How can a small helical protein grip a surface where oily side chains lie among charged ones? The site on this bacterial thiol:disulfide interchange protein mixes phenylalanine, methionine and leucine with several acidic residues and a lysine. Covering nonpolar groups is generally favorable, but taking water away from a charge is costly unless a partner compensates.

Target sequence: MKSLINVVRPWVAMACGLVLSASFTLQAASFEEGKDYVTVTGISEAQKPILREFFSYNCPHCYKQEPFVASTVKLLGKNVAFERTPVGVGRPAWELSQLAYYVAQKLNMTKQVHEAIFKQIHEKGEQFTRPEQVKAFFVAQGAKADDVDAAMNSVDAKFSMMNYDSQAELAGIKGVPSLLVNGRYLVTSQVHTPEELAELVKYLAAK

Starting minibinder, 78 residues: QKVYTKEELLAQRQAIMKALLELPADPKSADKKAKFVSLFEAFKKNAGVDPNDGTFSNLRNARVIREMDALFKKLMAQ

Modelled complex:
């Protein structure tokens, strides 16, 4: 939380502390629908408050945004959940990266492999083009081959990928990356810092 | 010609996925097979997939149709 004293000092010319507290609180809560966010019909979230990122490992802007999102999530702490929804848009390489996200989640390896998948695609130029490459990636990361096979070939994997794409559609996603708060508030602001985004997310989470 | 919302098409996709998952538990059930086929044929008609349409919505519906057809055919080949 920002210091209330520092925010108000230039405006009040050393006025009283009462004005300081009231002014800061009212201004900090002022975000504008249609400018900073839009309300969408959205998706049902199993838990709230939550920030959801729609992304693809194949998306260059998603890769570039990774440190910004990570810093924002750190600032939100444990009071706002964070989840990702990978999109495939019906393209084979994107669908395979979506499957890689599913396997990472199923095997509890997301923290280990998330950045590595992005780097393989964008720094090494080696996107997944066949399911065998997804399996080889996870085995090289230390997963048991049978566990990877079970995850990749499950009916749950197929349904999960279709549900990811449905979430993006209901959220009104026109492209990735996109950010959705509480399944209802789609961020539209040009946010310049993780601190600014975290404040907007906290505001939307409390609505 | 009726136009379906994204929410209506989602409900239809969820219904076909649920109906498909019930088939392995009772593979001899004519009622469960007929339920899946009815829901799936309705969704294919209602989604109106265009193979030349590159929009996200069209590609997702095409994916569902392809994957559910393949799973159903695999199950029925027993």
């Amino acid at each position: 939380m920002k210091s209330l004293i520092n925010v108000v000092r230039p405006w009040v010319a050393m006025a009283c502390g009462l004005v300081l507290s009231a002014s800061f609180t009212l201004q900090a809560a002022s975000f504008e629908e249609g400018k900073d966010y839009v309300t969408v019909t959205g998706i049902s979230e199993a838990q709230k408050p939550i920030l959801r990122e729609f992304f693809s490992y194949n998306c260059p802007h998603c890769y570039k945004q990774e440190p910004f999102v990570a810093s924002t999530v750190k600032l939100l702490g444990k009071n706002v959940a964070f989840e990702r929804t990978p999109v495939g848009v019906g393209r084979p390489a994107w669908e395979l990266s979506q499957l890689a996200y599913y396997v990472a989640q199923k095997l509890n390896m997301t923290k280990q492999v998330h950045e590595a998948i992005f780097k393989q695609i964008h720094e090494k130029g080696e996107q997944f083009t066949r399911p065998e490459q997804v399996k080889a990636f996870f085995v090289a990361q230390g997963a048991k081959a049978d566990d990877v096979d079970a995850a990749m070939n499950s009916v749950d994997a197929k349904f999960s990928m279709m549900n990811y794409d449905s979430q993006a559609e209901l959220a009104g996603i026109k492209g990735v990356p996109s950010l959705l708060v509480n399944g209802r508030y789609l961020v539209t602001s040009q946010v310049h810092t993780p601190e600014e985004l975290a404040e907007l997310v906290k505001y939307l989470a409390a609505k | 010609q009726k136009v379906y919302t994204k929410e209506e098409l989602l409900a239809q996709r969820q219904a076909i996925m649920k109906a498909l998952l019930e088939l392995p538990a009772d593979p001899k059930s004519a009622d469960k097979k007929a339920k899946f086929v009815s829901l799936f044929e309705a969704f294919k008609k209602n989604a109106g997939v265009d193979p030349n349409d590159g929009t996200f919505s069209n590609l997702r519906n095409a994916r569902v149709i392809r994957e559910m057809d393949a799973l159903f055919k695999k199950l029925m080949a027993q």

All structures and binding changes here are computed, not measured: they come from a model that evaluates predicted interfaces. Each design is compared with the parent sequence, meaning the best so far, and every substitution is in the binder.

Problem: What does R60V, in helix 3, do to predicted affinity?

Solution: It increases greatly, and V60 is carried forward. R60 lies against target D165 and E169 and forms a salt bridge with E169. Valine keeps only the D165 contact, and binder R63 loses its salt bridge to target E95. These losses do not explain the gain, though a compact side chain may fit this spot with less crowding.

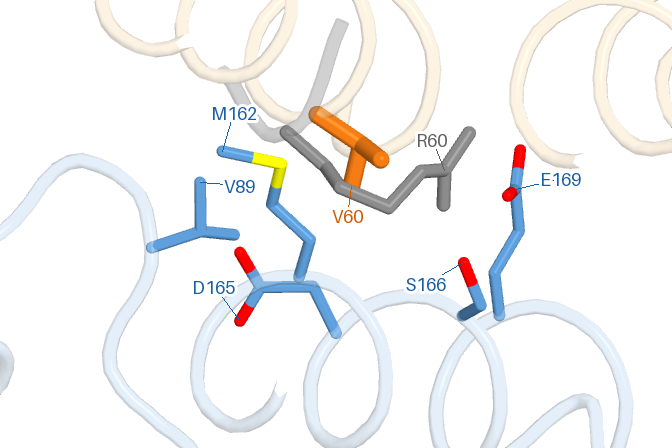
R60V near target D165 and E169, with the old side chain gray, the new one orange and target residues blue. Here and below, any dashes link polar atoms that lie close in one sampled model; the description keeps to bonds found in a majority of the models.

Problem: How does F56I, also in helix 3, compare with the parent sequence?

Solution: It scores above it, and I56 is kept. Isoleucine meets target V89, A168 and E169, just as phenylalanine does, so an aromatic ring seems unnecessary here. Binder R63 also gives up contact with target V89 and recovers its E95 salt bridge, which may contribute.

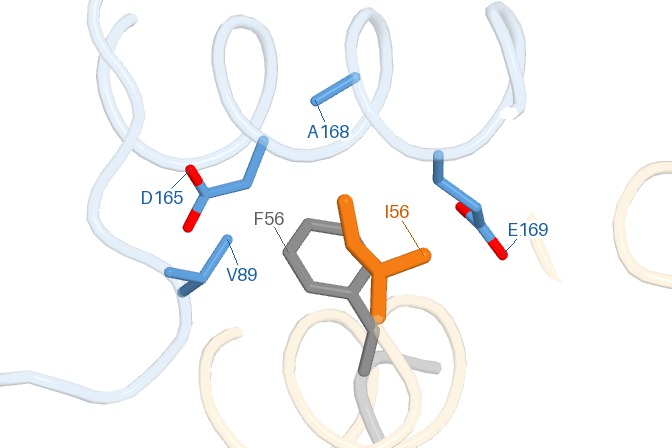
F56I beside target V89, A168 and E169.

Problem: What happens when E7H, R13Y and M17Y in helix 1 are combined with M68V in helix 3?

Solution: Predicted affinity decreases sharply, and the parent sequence stands. In the parent, R13 hydrogen-bonds to target S166 and pairs with E169, both methionines rest against target F159 and M162, and E7 has no consistent partner. The variant cannot be placed reliably on the target, and this design alone cannot show which substitution is responsible.

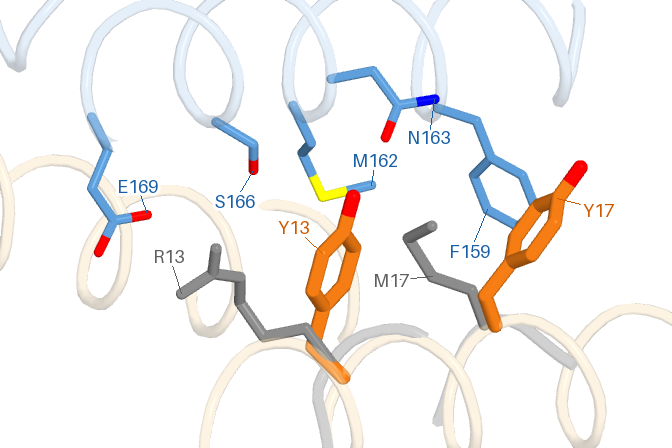
M17Y and R13Y overlaid on the parent's pose, near target F159, M162, S166 and E169.

Problem: What is the effect of R66K in helix 3?

Solution: Predicted affinity is essentially unchanged, so R66 stays. Lysine keeps the positive charge but not the salt bridge to target E95, and binder R63 loses its E95 bridge too. New contacts from binder L59 to target G90 and from binder R63 to target V89 may compensate, or pairing with E95 may be worth little.

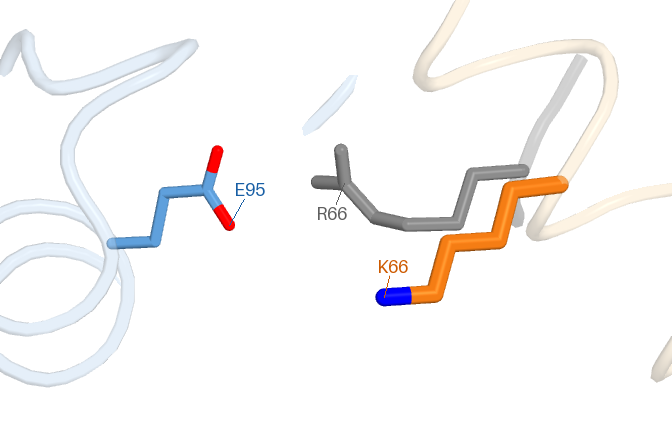
R66K beside target E95.

Problem: How does a design with R13L, in helix 1, fare?

Solution: It scores far below the parent sequence and is dropped. Leucine's side chain can neither hydrogen-bond to target S166 nor pair with E169 as arginine does. No reliable bound arrangement emerges, suggesting that these polar links help position the binder.

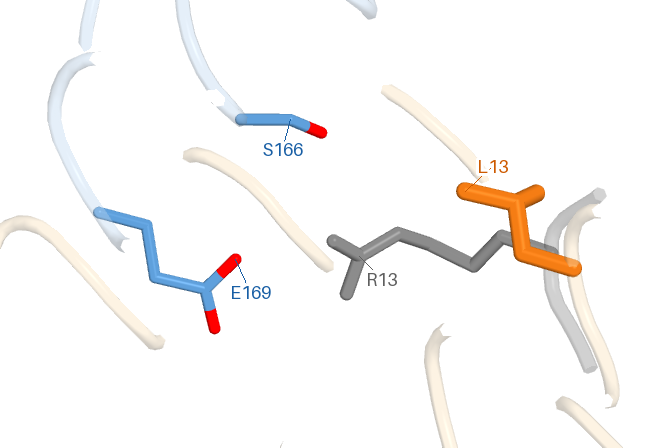
R13L overlaid on the parent's pose, with target S166 and E169.

Problem: And R13Y on its own?

Solution: This is predicted to diminish binding greatly, so R13 remains. Again the binder's placement is uncertain. Tyrosine offers a hydroxyl but no positive charge, so target S166 and E169 probably call for arginine's charge and reach. This substitution could by itself account for the result of the earlier combination.

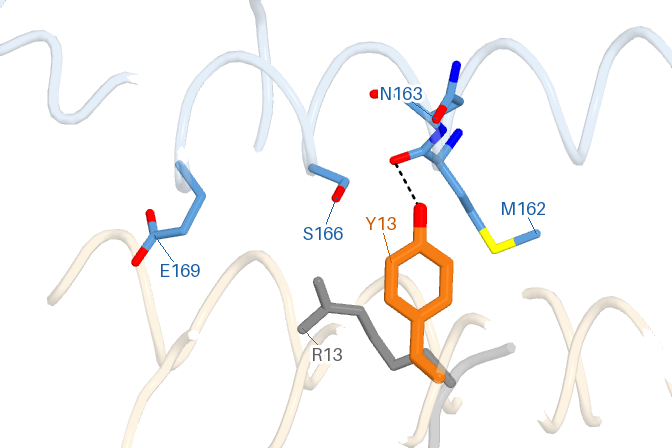
R13Y with target M162, N163, S166 and E169.

Problem: What follows from L21Y in helix 1?

Solution: The design scores about level with the parent sequence, which keeps L21. Either side chain lies against target F159, while binder M17 loses contact with target M162 in the variant. The larger ring appears to bring no net benefit.

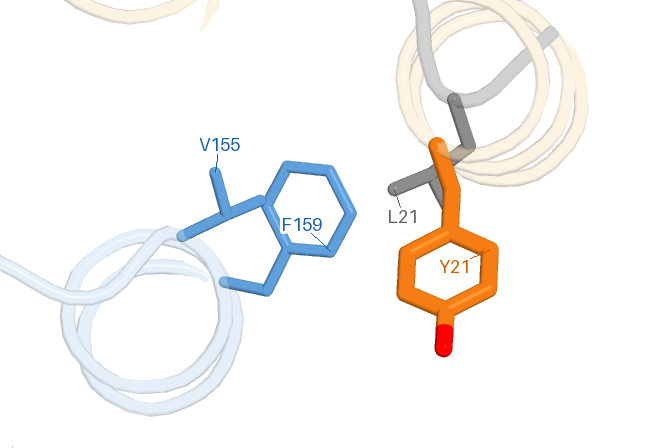
L21Y near target V155 and F159.

Problem: Where does R63N, in helix 3, rank?

Solution: It scores below the parent sequence and is set aside. Arginine lies along target E95 and M161, forms salt bridges with E95 and D165, and hydrogen-bonds to Q98. Short, neutral asparagine only grazes M162 and D165. Binder K6 gains a hydrogen bond to the target's E169 backbone and binder E7 meets target L170, apparently without making up the difference.

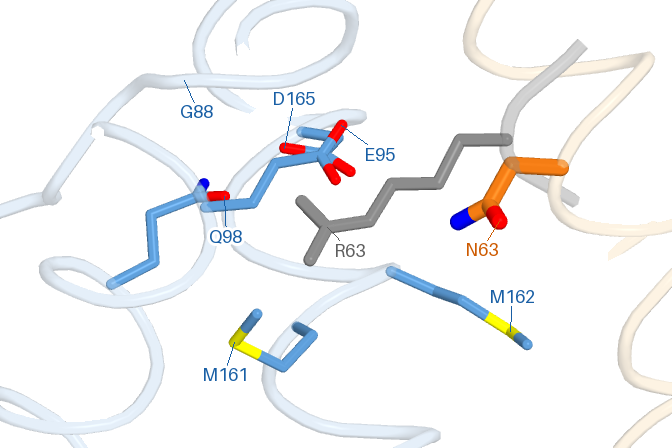
R63N among target E95, Q98, M161, M162 and D165.

Problem: What about R63H at the same position?

Solution: Predicted affinity decreases here too, and R63 stays. Histidine sits against target M162 but makes none of arginine's links to E95, Q98 or D165. Like asparagine it is shorter, and it is usually uncharged, which probably suits this acidic patch poorly.

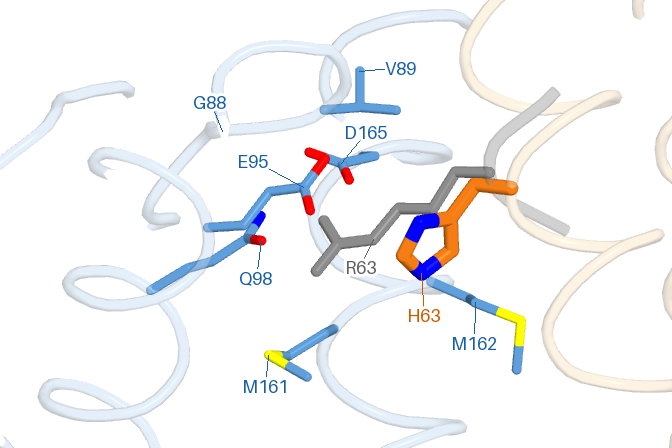
R63H among target E95, Q98, M161, M162 and D165.

Problem: How does P24Q, in helix 1, affect the prediction?

Solution: It is predicted to boost binding, and Q24 enters the parent sequence. Proline has no lasting target contact, glutamine merely brushes target V155, and binder M17 loses target M162. The contacts explain little. Proline restricts the backbone and lacks an amide hydrogen, so replacing it may let the helix settle more favorably.

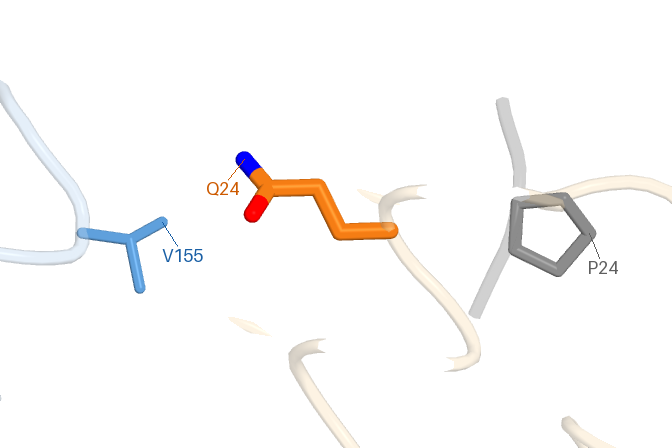
P24Q near target V155, with the old binder overlaid on the new pose.

Problem: What does M17Q do in helix 1?

Solution: Predicted affinity holds roughly steady, and M17 is retained. Glutamine, similar in length to methionine, preserves the contact with target F159, while binder V60 gains one with target E169. The position seems to tolerate a polar tip.

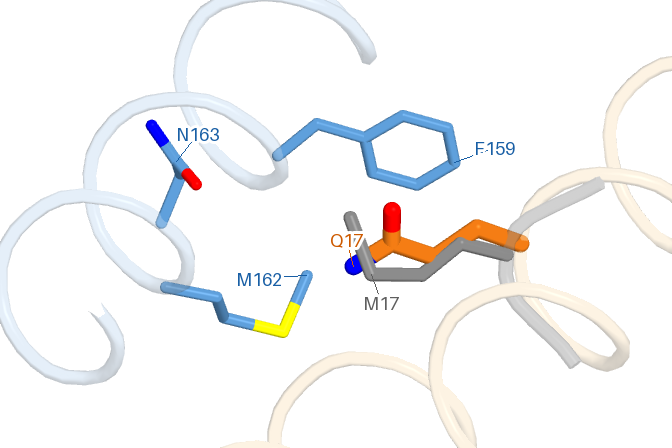
M17Q near target F159, M162 and N163.

Problem: With Q24 in place, how does R63N fare?

Solution: It is again predicted to diminish binding and is not kept. Arginine's links to target E95, Q98, M161, M162 and D165 give way to glancing contact with V89 and D165. Binder I56 loses target V89, and binder R66 its E95 bridge. Binder K6 and E7 now reach target L170, and binder L59 target G90, but these gains seem insufficient.

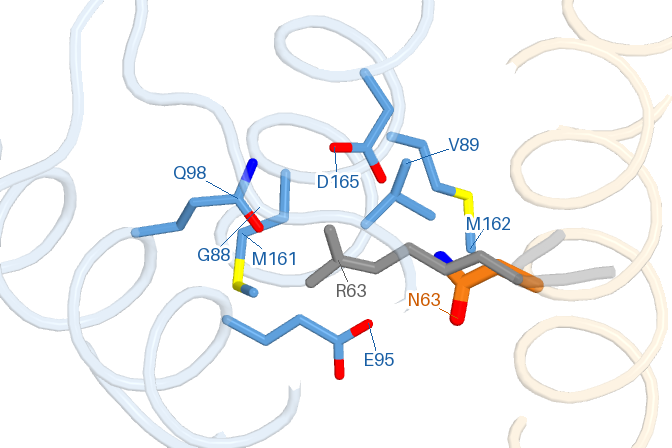
R63N with target V89, E95, Q98, M161 and D165.

Problem: What comes of N46D in helix 2?

Solution: The design scores about the same as the parent sequence, so N46 stays. Neither residue engages the target consistently, which probably explains why the added negative charge matters so little.

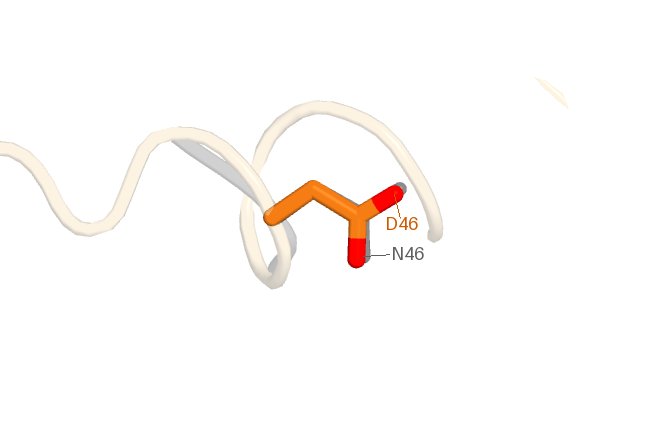
N46D, with no target residue near enough to draw.

Problem: How does Q24V, in helix 1, compare?

Solution: Predicted affinity hardly moves, and Q24 remains. Valine gives up glutamine's faint touch on target V155 at no clear cost. This supports the idea that the earlier gain comes from removing proline.

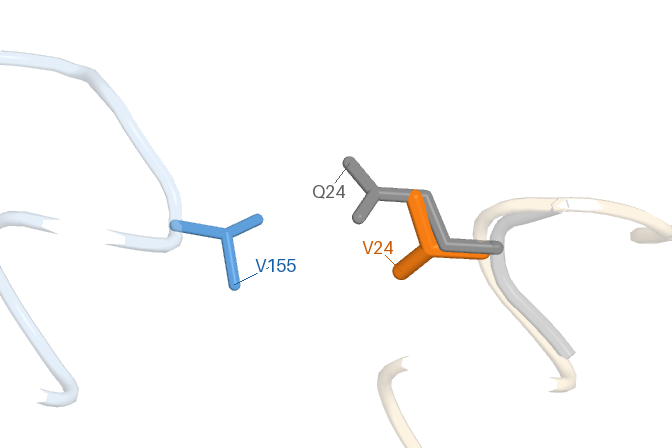
Q24V near target V155.

Problem: What is predicted for V64F in helix 3?

Solution: There is little change, and this design is not carried forward. Both side chains contact target M162. Binder K6 and E7 gain target L170 and binder L59 gains target G90, while binder R63 loses its E95 bridge and its M162 contact. These shifts may cancel out.

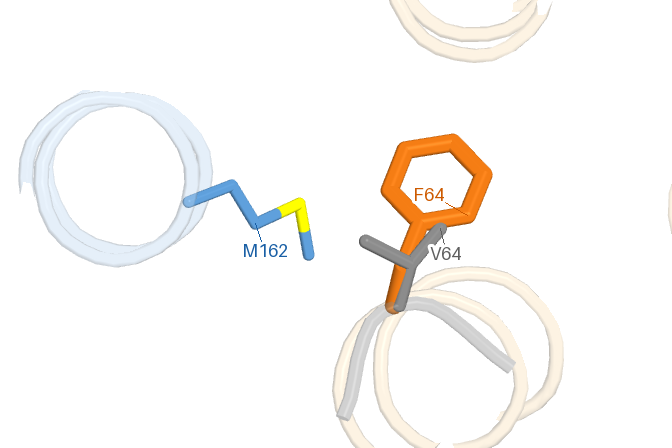
V64F beside target M162.

Problem: What happens when L10A and L20F in helix 1 accompany V64F and D69E in helix 3?

Solution: Together they are predicted to boost binding, and all are kept. A10 still touches target L170, F64 still meets target M162, and position 69 has no regular partner before or after. F20 reaches target V155 as well as F159, extending leucine's nonpolar coverage. Binder K6 and E7 gain target L170, and K6 hydrogen-bonds to the E169 backbone, while binder R66 loses its E95 bridge and binder M68 loses target M162. V64F alone makes little difference, but no individual substitution can be credited with the gain.

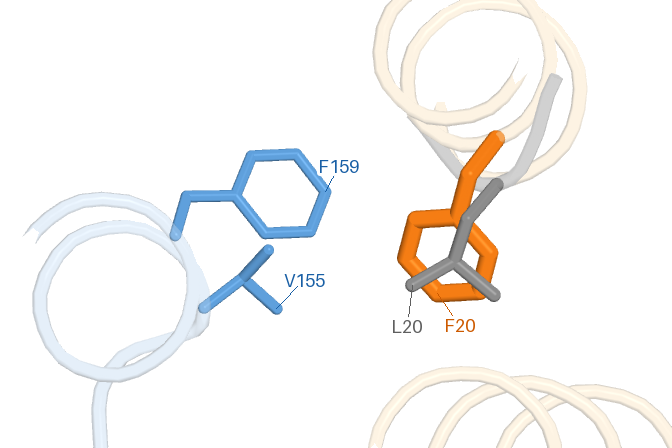
L20F beside target V155 and F159.

Problem: How does a design fare with M17Q in helix 1, S29N in a loop, and S38K and N46D in helix 2?

Solution: It scores on a par with the parent sequence, which stands. M17 contacts target F159, M162 and N163, whereas glutamine keeps F159 and hydrogen-bonds to N163, possibly an even trade. The other substituted positions make no sustained target contact in either design.

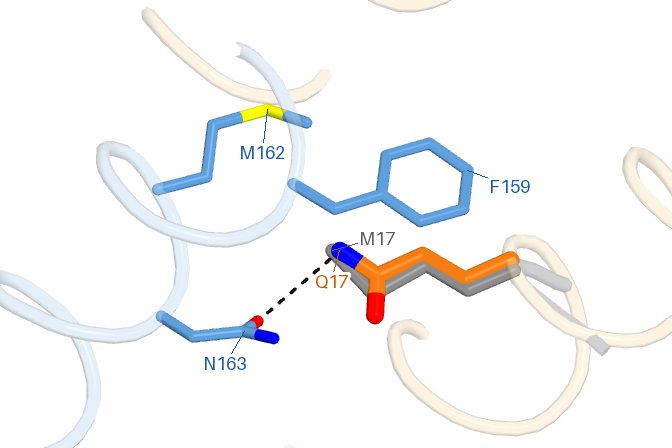
M17Q with target F159, M162 and N163.

The best design overall carries L10A, L20F, P24Q, F56I, R60V, V64F and D69E. It scores far above the start, and its interface is predicted with confidence.

Final sequence: QKVYTKEELAAQRQAIMKAFLELQADPKSADKKAKFVSLFEAFKKNAGVDPNDGTISNLVNARFIREMEALFKKLMAQ

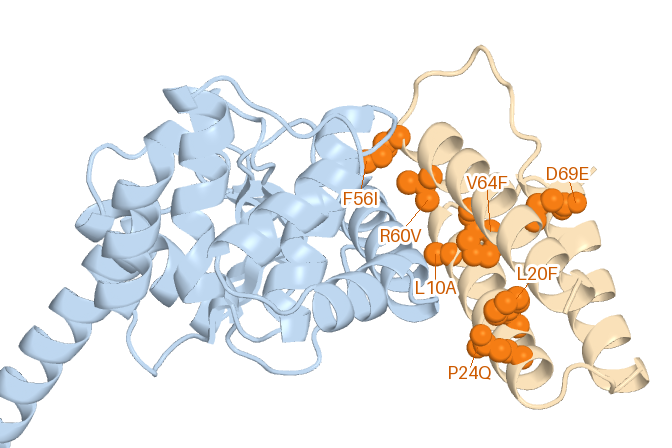
The final complex, with the target pale blue, the binder pale orange and side chains that differ from the start as orange spheres.

For this target, the predictions favor an interface built from binder helices 1 and 3, with arginine at position 13 to reach target S166 and E169, and at position 63 to reach target E95, Q98 and D165. Positive charge does not help everywhere: valine is strongly preferred to arginine at binder position 60, and isoleucine is preferred to phenylalanine at nearby 56.

In the favored design, binder M17, F20, L21, F64, M68 and L71 cover the nonpolar patch formed by target V155, F159 and M162, while binder E67 pairs with target K158. There is latitude here, with glutamine tolerated at 17, tyrosine at 21, and valine or phenylalanine at 64. The predictions argue against leucine or tyrosine at 13, asparagine or histidine at 63, arginine at 60 and proline at 24.